Interviewer: The target is a winged helix-turn-helix transcriptional regulator from Belliella kenyensis: MKSNHGHFKIQSNWISYNDTQKKILQHLFYHNQATISELVEVTGINDKTVRLYLNQFIDNEKVIDRLSDKQRDKNAKYAFKKL

The starting nanobody, numbered sequentially, is: QVQLQESGGGLVMTGGSLRLSCAVSGRTSSIAAVAWFRQAPGKEREFVSGMLWNVAFAYSADSVKDRFTISRDKTKNTVYLQMNSLKPEDTAVYYCAAKRKGRDPFDFSLSAYNYWGQGTQVTVSS

A model of the two together, with the target as the first chain:
Amino acid sequence: MKSNHGHFKIQSNWISYNDTQKKILQHLFYHNQATISELVEVTGINDKTVRLYLNQFIDNEKVIDRLSDKQRDKNAKYAFKKL
Amino acid sequence: QVQLQESGGGLVMTGGSLRLSCAVSGRTSSIAAVAWFRQAPGKEREFVSGMLWNVAFAYSADSVKDRFTISRDKTKNTVYLQMNSLKPEDTAVYYCAAKRKGRDPFDFSLSAYNYWGQGTQVTVSS
């Protein structure tokens, strides 16, 4: 992803996302941020699958940030990249 | 109440570029998402490109994803559509549309958008 201040080019695969992936993104949009535990509760899906989807959003789609300085932070929050 | 005003349409040759603008005014704190749609003569209005209002998420239809880029100027409530490598099949009236908070921000269907501009004509000639 290439980004200038106030401008960027992103192509999301929204049409191919499953219901759980959409639920994660919808929750993050309306609540600004969430932990893994919160997303597990909202989706009803195990933490391994939630982590997999978040990593895809971070690494592949480049639409989500992980808000933590630590590699292993169980309280890390995840949020949409801000404009 | 939210008002949308498109501008920047016109006549351009195949291979050319245009940038459309959508000035968004009124109660903009109530907006979740903005998108561009287009309607060619004899066709139904179709989604072109959309973005969430304050976060880095944008989605473009496959037919334009490599050529069109949606963006927003954070210092103005203006949404842009940069259209490059234009083709005659891009000829259409282009509409800006906005969606209220509380609606599914990821529903890109026509019925999901609450507010509409009047449209701006883009004509791409051979």

Designer: All structures and outcomes here come from computation, not experiment.

Interviewer: What happens with glutamine in place of the binder's Phe57, in CDR2, and tyrosine in place of Phe106, in CDR3?

Designer: Predicted binding is about the same, so the starting sequence remains the working design. Both positions lose the target's Trp14. Gln57 keeps the target's Val63 and Phe80 and hydrogen-bonds to its Tyr17, while Tyr106 rests against its Tyr17, Lys22 and Leu25. The new contacts may offset the losses.

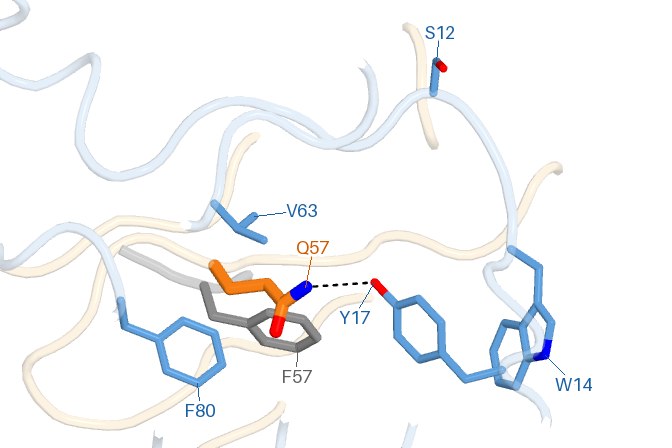
Glutamine (orange) in place of Phe57 (gray), with target residues in blue, including Trp14, Tyr17 and Phe80. Here and below, any dashes link polar atoms that lie close in one sampled model; only those that persist from model to model count as bonds in the text.

Interviewer: And tyrosines in place of Leu52 and Ala58 in CDR2, with leucine in place of Phe106?

Designer: That is expected to be a weaker binder. Leu52 lay against the target's Phe29, Ala58 bonded to its Ser12 backbone, and Phe106 met its Trp14, Leu25, Gln26 and Phe80. The variant cannot be placed reliably, so the cause is unclear.

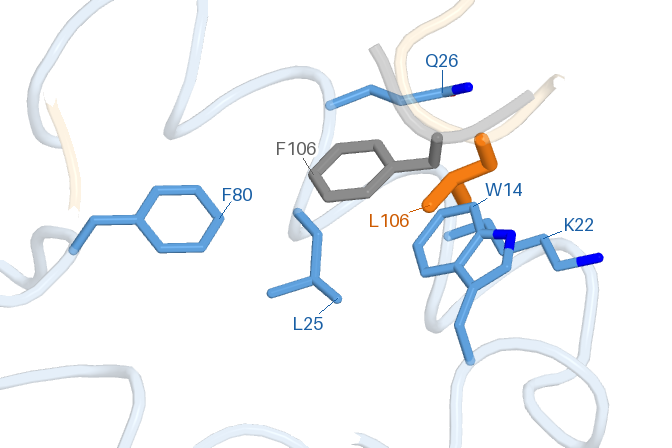
Leucine in place of Phe106, overlaid on the earlier pose near target Trp14, Leu25 and Phe80.

Interviewer: What about valines in place of Leu52 and CDR3's Phe108, with histidine in place of Gly102?

Designer: It should bind about as well, and is not kept. Val52 still reaches the target's Phe29, and His102, like the glycine, only grazes its Tyr30. Val108 gives up the target's Trp14, suggesting that this particular contact is dispensable.

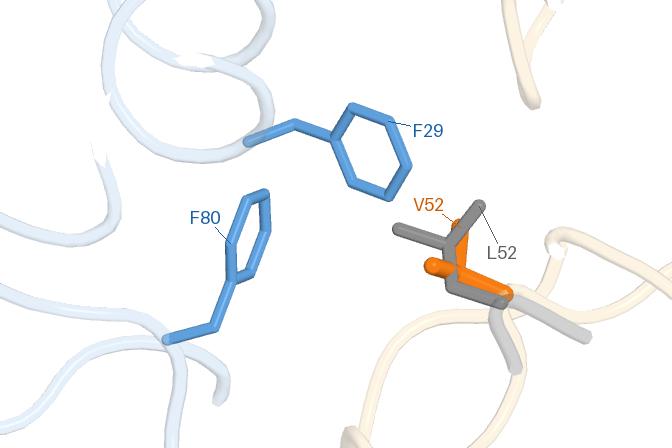
Valine in place of Leu52, beside target Phe29 and Phe80.

Interviewer: What does glycine in place of Phe106 do alone?

Designer: A weaker binder is expected, with no dependable model of the complex. Glycine removes the ring that lay against the target's Trp14, Leu25 and Phe80, probably costing hydrophobic packing and perhaps loosening the loop.

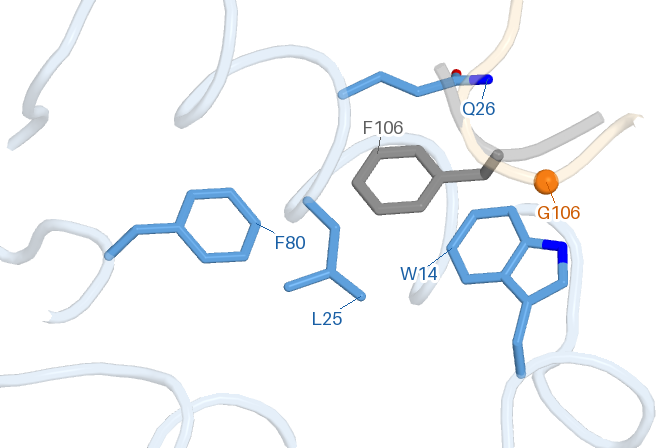
Glycine in place of Phe106, overlaid on the earlier pose near target Trp14, Leu25, Gln26 and Phe80.

Interviewer: Suppose CDR2 takes asparagine in place of Leu52, tyrosine in place of Asn54 and valine in place of Phe57.

Designer: This design is expected to be a far weaker binder, and its placement is uncertain. Asn54 had a backbone bond to the target's Leu83, while Leu52 and Phe57 covered hydrophobic target residues. Making one of those two polar and the other smaller could hurt, but no substitution is isolated.

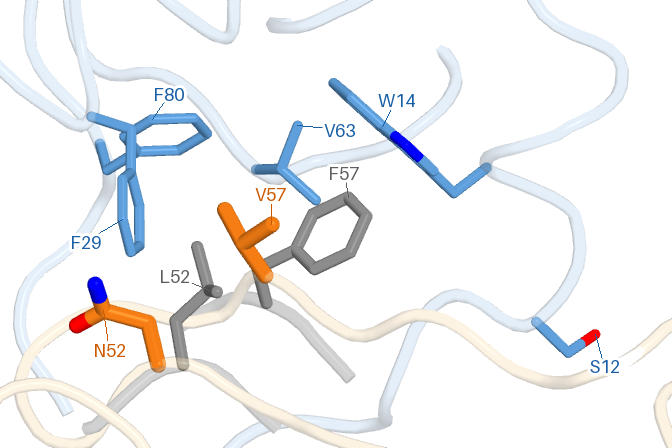
Valine in place of Phe57 and asparagine in place of Leu52, with target Trp14, Phe29 and Phe80.

Interviewer: And alanine in place of Asp104, in CDR3?

Designer: Expected binding hardly changes, and the working design stands. The aspartate's hydrogen bond to the target's Gln26 goes, and alanine just brushes its Tyr30. That bond seems to add little, perhaps because water can replace it.

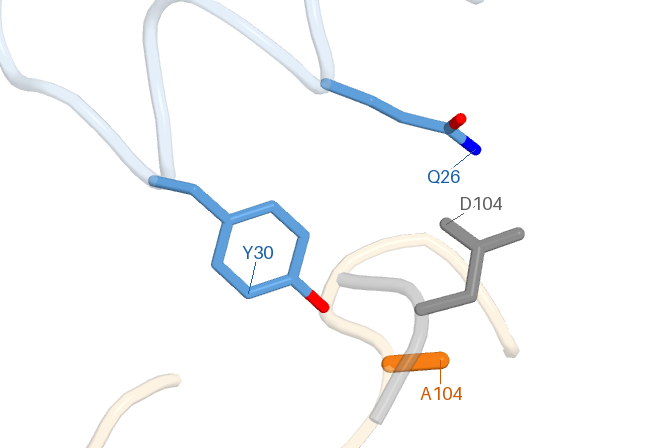
Alanine in place of Asp104, near target Gln26 and Tyr30.

Interviewer: How about glutamine in place of Phe57, now with proline in place of CDR3's Arg103?

Designer: The pair is expected to give a far weaker binder, with no convincing bound arrangement. Arg103's backbone hydrogen-bonded to the target's Tyr30, and proline may distort that stretch. Gln57 was tolerated alongside Tyr106, but might not be here.

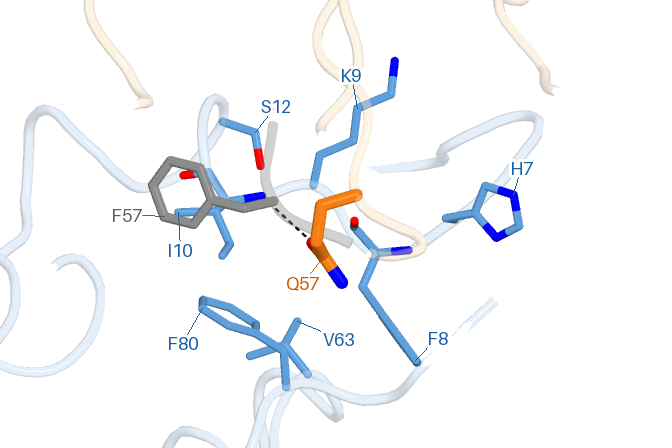
Glutamine in place of Phe57, with target Phe8, Ile10, Val63 and Phe80.

Interviewer: What of glutamate in place of Ala58, proline in place of Arg103 and tyrosine in place of Asp104?

Designer: The prediction is a weaker binder whose position is unresolved. The original residues hydrogen-bonded to the target's Ser12, Tyr30 and Gln26, respectively. Proline, which restricts the backbone and lacks an amide hydrogen, is again a suspect, though not on its own.

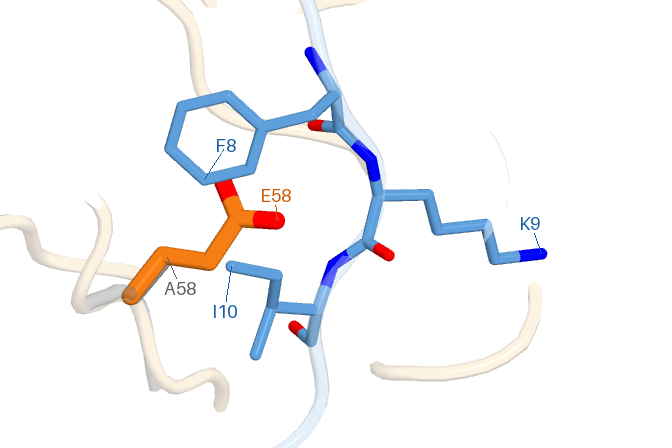
Glutamate in place of Ala58, overlaid on the earlier pose near target Phe8, Lys9 and Ile10.

Interviewer: And tyrosines in place of Phe57 and Phe106, with isoleucine in place of Phe108?

Designer: It is expected to be a far weaker binder. All three phenylalanines touched the target's Trp14, so altering them together may disrupt that aromatic cluster. Without a trustworthy structure of the variant, this remains a guess.

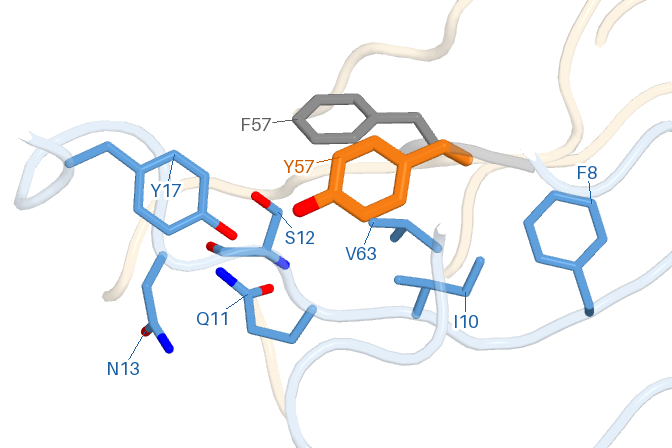
Tyrosine in place of Phe57, overlaid on the earlier pose near target Ser12, Tyr17 and Val63.

Interviewer: What about valine in place of Ala56, in CDR2?

Designer: This is expected to be a stronger binder, and becomes the working design. Valine keeps alanine's contacts with the target's Phe8, Ile10 and Lys81, including the backbone bond to Lys81, although the binder's Phe106 leaves the target's Phe80. The branched side chain may fill the space better and favor an extended backbone.

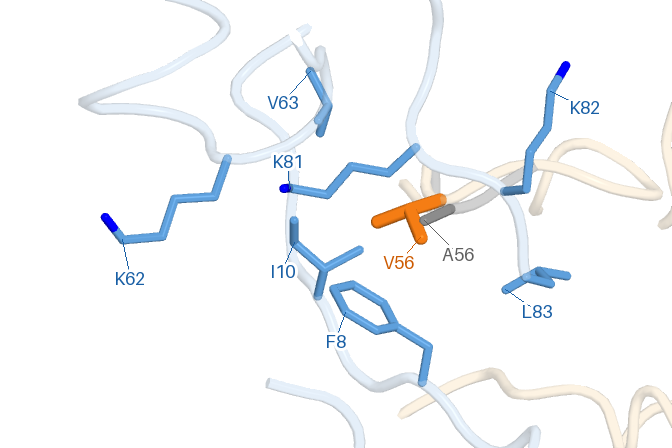
Valine in place of Ala56, among target Phe8, Ile10 and Lys81.

Interviewer: From there, what about leucine in place of Val56 and tryptophan in place of CDR3's Pro105?

Designer: A weaker binder is predicted, so both are dropped. Leu56 loses the target's Phe8 and Ile10 while picking up its Leu83. Trp105 keeps proline's partners, the target's Phe29 and Tyr30, and adds its Trp14, Leu25 and Gln26. Touching more of the target need not mean fitting better.

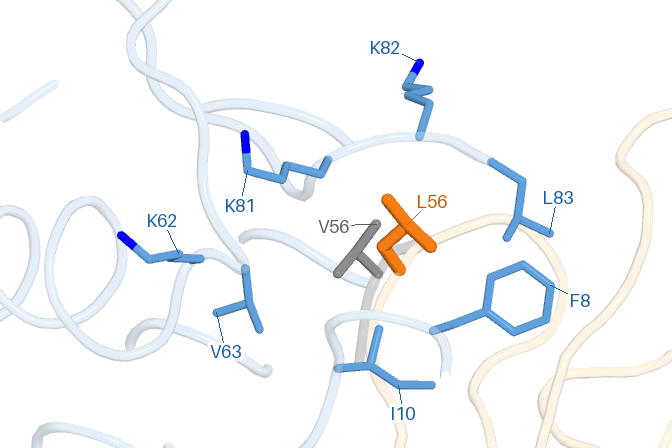
Leucine in place of Val56, with target Phe8, Ile10, Lys81 and Leu83.

Interviewer: In CDR3, how do glutamates in place of Arg100 and Asp104 fare, with methionine in place of Tyr113?

Designer: They are expected to make a stronger binder, and all are carried forward. The contacts offer no clear reason: positions 100 and 113 have no lasting target contact before or after, and Glu104 only skims the target's Gln26 and Tyr30, losing aspartate's hydrogen bond. The effect may be indirect, since Phe106 gains the target's Phe29 and Phe80 while Phe108 releases its Trp14.

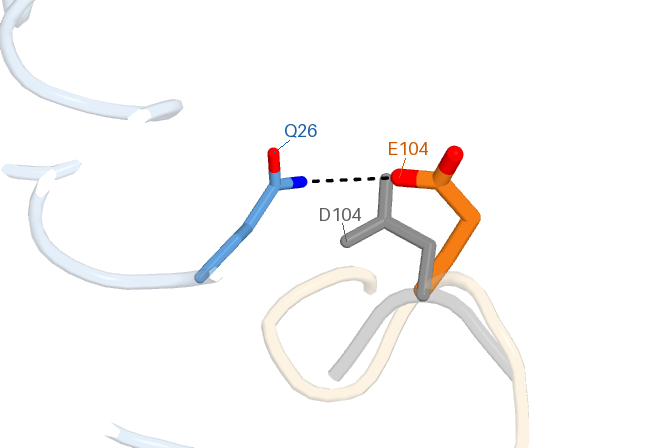
Glutamate in place of Asp104, beside target Gln26.

Interviewer: And asparagine in place of Phe57, with glutamine in place of Gly102?

Designer: That design is expected to be a far weaker binder. Phe57 here touches the target's Ser12, Trp14, Leu25, Val63 and Phe80, whereas the small, polar asparagine retains only Phe80. Position 102 keeps a backbone bond to the target's Tyr30, so lost packing at 57 seems the likelier cause.

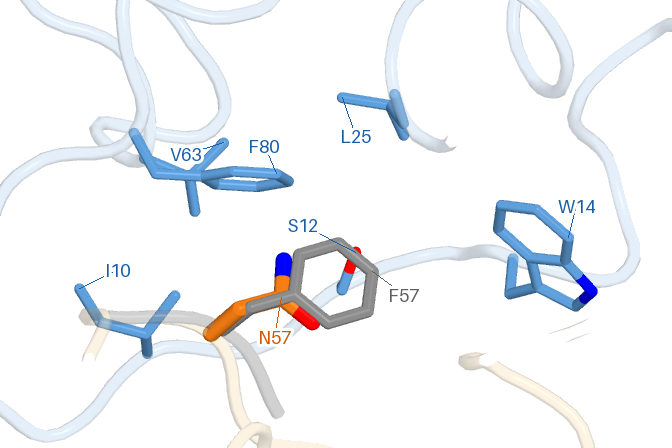
Asparagine in place of Phe57, with target Trp14, Leu25, Val63 and Phe80.

Interviewer: What follows from alanine in place of Val56, with glutamates in place of Ala58 and CDR3's Leu110?

Designer: A far weaker binder is expected. The nanobody shifts, with Ala56 losing the target's Phe8 and Leu83 and Glu58 losing its Ile10, while position 110 stays out of the interface. The backbone bonds at 56 and 58 survive, which points toward side-chain packing as the problem.

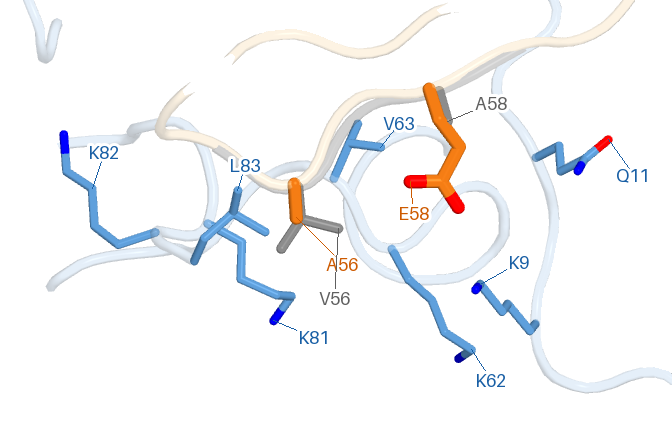
Alanine in place of Val56 and glutamate in place of Ala58, near target Gln11, Lys81 and Leu83.

Interviewer: How about tryptophan in place of Ala58, methionine in place of Arg103 and leucine in place of Pro105?

Designer: Predicted binding is comparable, so the working design is unchanged. The nanobody moves, and Trp58 loses the target's Ile10 and Ser12. Position 103 remains peripheral, while Leu105 keeps the target's Phe29 and trades its Tyr30 for Gln26. New packing by the binder's Ala32, Leu52 and Phe57 may compensate.

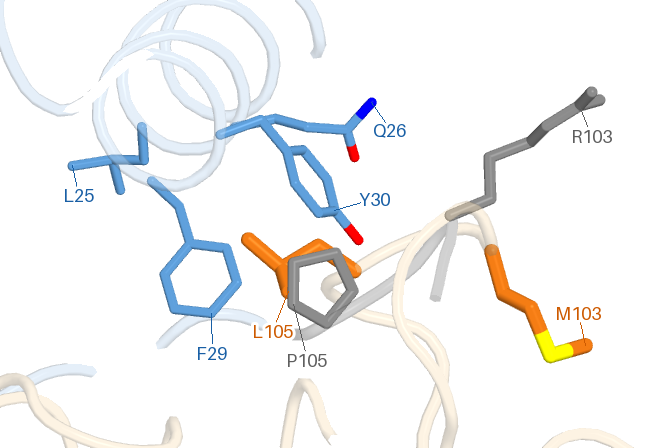
Leucine in place of Pro105 and methionine in place of Arg103, with target Gln26, Phe29 and Tyr30.

Interviewer: And alanine in place of Val56, with arginine in place of CDR3's Lys101?

Designer: This is expected to be a far weaker binder. Neither side chain at 101 engages the target consistently. Ala56 keeps the target's Lys81 and touches its Ile10, but loses its Phe8 and Leu83. That fits valine's earlier advantage, though arginine could contribute.

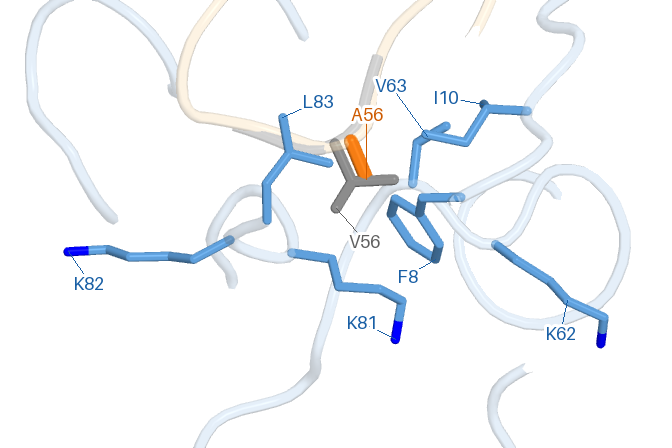
Alanine in place of Val56, among target Phe8, Ile10, Lys81 and Leu83.

Interviewer: What does leucine in place of Phe57 do by itself?

Designer: That single substitution is expected to give a far weaker binder. Leucine holds the target's Ser12, Trp14 and Phe80 but loses its Leu25 and Val63, and the nanobody sits differently. Hydrophobicity alone seems insufficient. Reach and shape may matter, since glutamine kept the target's Val63 in the design that tolerated it.

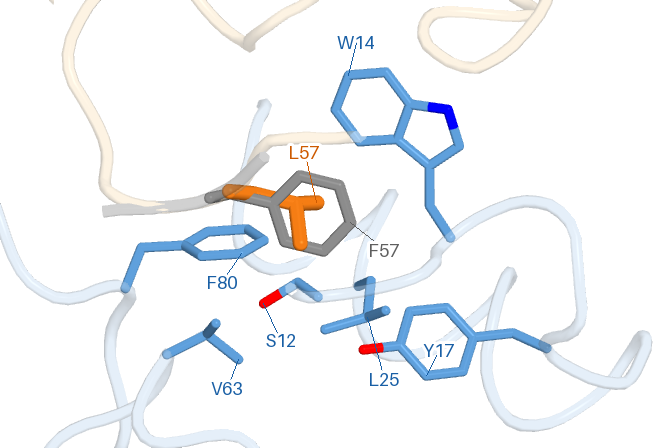
Leucine in place of Phe57, with target Trp14, Leu25, Val63 and Phe80.

Interviewer: And glutamine in place of Asn54?

Designer: Much the same binding is predicted, and Asn54 stays. Both residues bond backbone to backbone with the target's Leu83, so lengthening the side chain probably matters little.

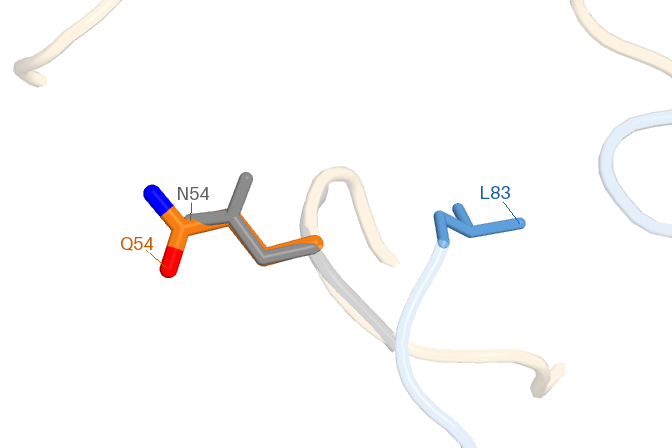
Glutamine in place of Asn54, beside target Leu83.

Interviewer: What about asparagine in place of Ala32, in CDR1, and serine in place of Ala58?

Designer: The result is expected to be a stronger binder, and both are kept. Asn32 lightly touches the target's Phe29, where alanine had no stable contact. Ser58 loses the target's Ile10 but preserves the backbone bond to its Ser12. Some packing by Val55 and Phe57 goes, but the binder's framework gains hydrogen bonds, from Lys65 and Phe68 to the target's Gln11 and from Lys74 to its Leu83. These may explain the gain, which cannot be assigned to either substitution.

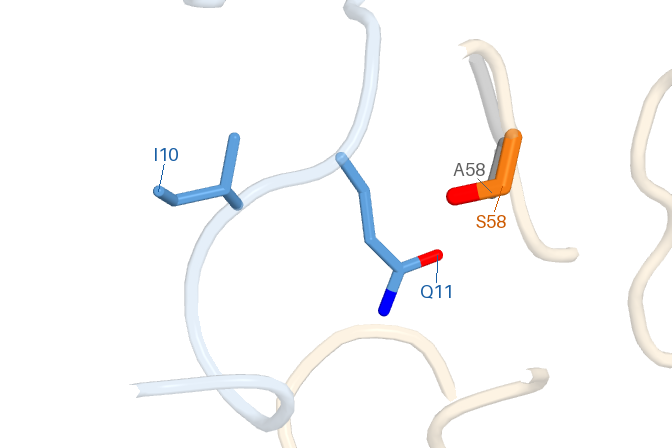
Serine in place of Ala58, near target Ile10 and Gln11.

Interviewer: Which design is best overall?

Designer: That one, which is expected to be a far stronger binder than the start and has a confidently modelled interface. It carries Asn32, Val56, Ser58, Glu100, Glu104 and Met113: QVQLQESGGGLVMTGGSLRLSCAVSGRTSSINAVAWFRQAPGKEREFVSGMLWNVVFSYSADSVKDRFTISRDKTKNTVYLQMNSLKPEDTAVYYCAAKEKGREPFDFSLSAMNYWGQGTQVTVSS

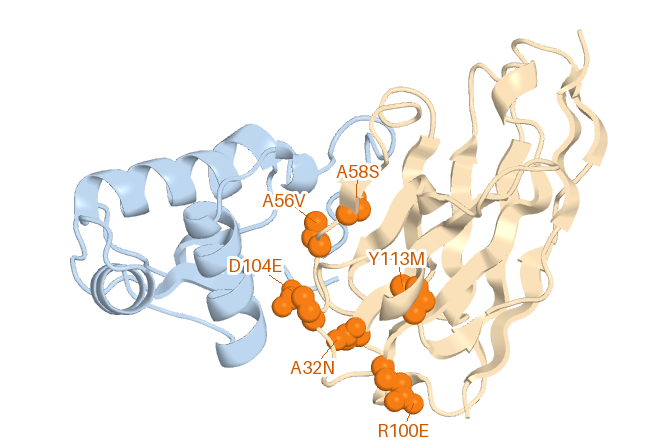
The final complex, with the target pale blue, the binder pale orange and the substituted side chains as orange spheres.

Interviewer: So what does this target want from a binder?

Designer: The predictions favor a CDR2 that bonds backbone to backbone, through positions 54, 56 and 58, with the target's Leu83, Lys81 and Ser12. They prefer valine to alanine at 56, and phenylalanine at 57 against the target's Trp14 and Phe80. The best design has a small residue at 58, with Tyr59 also on the target's Trp14 and framework hydrogen bonds to its Gln11.

On the target's helical surface of Trp14, Leu25, Phe29 and Tyr30, they favor an aromatic ring at binder position 106, supported by nonpolar residues at 52 and 105. Positions 104 and 108 appear more forgiving.

They argue against leucine at 57, glycine at 106 and a return to alanine at 56. Proline at 103, glutamate at 58, leucine at 56 and small residues at 57 also look risky, although that evidence comes only from combined substitutions.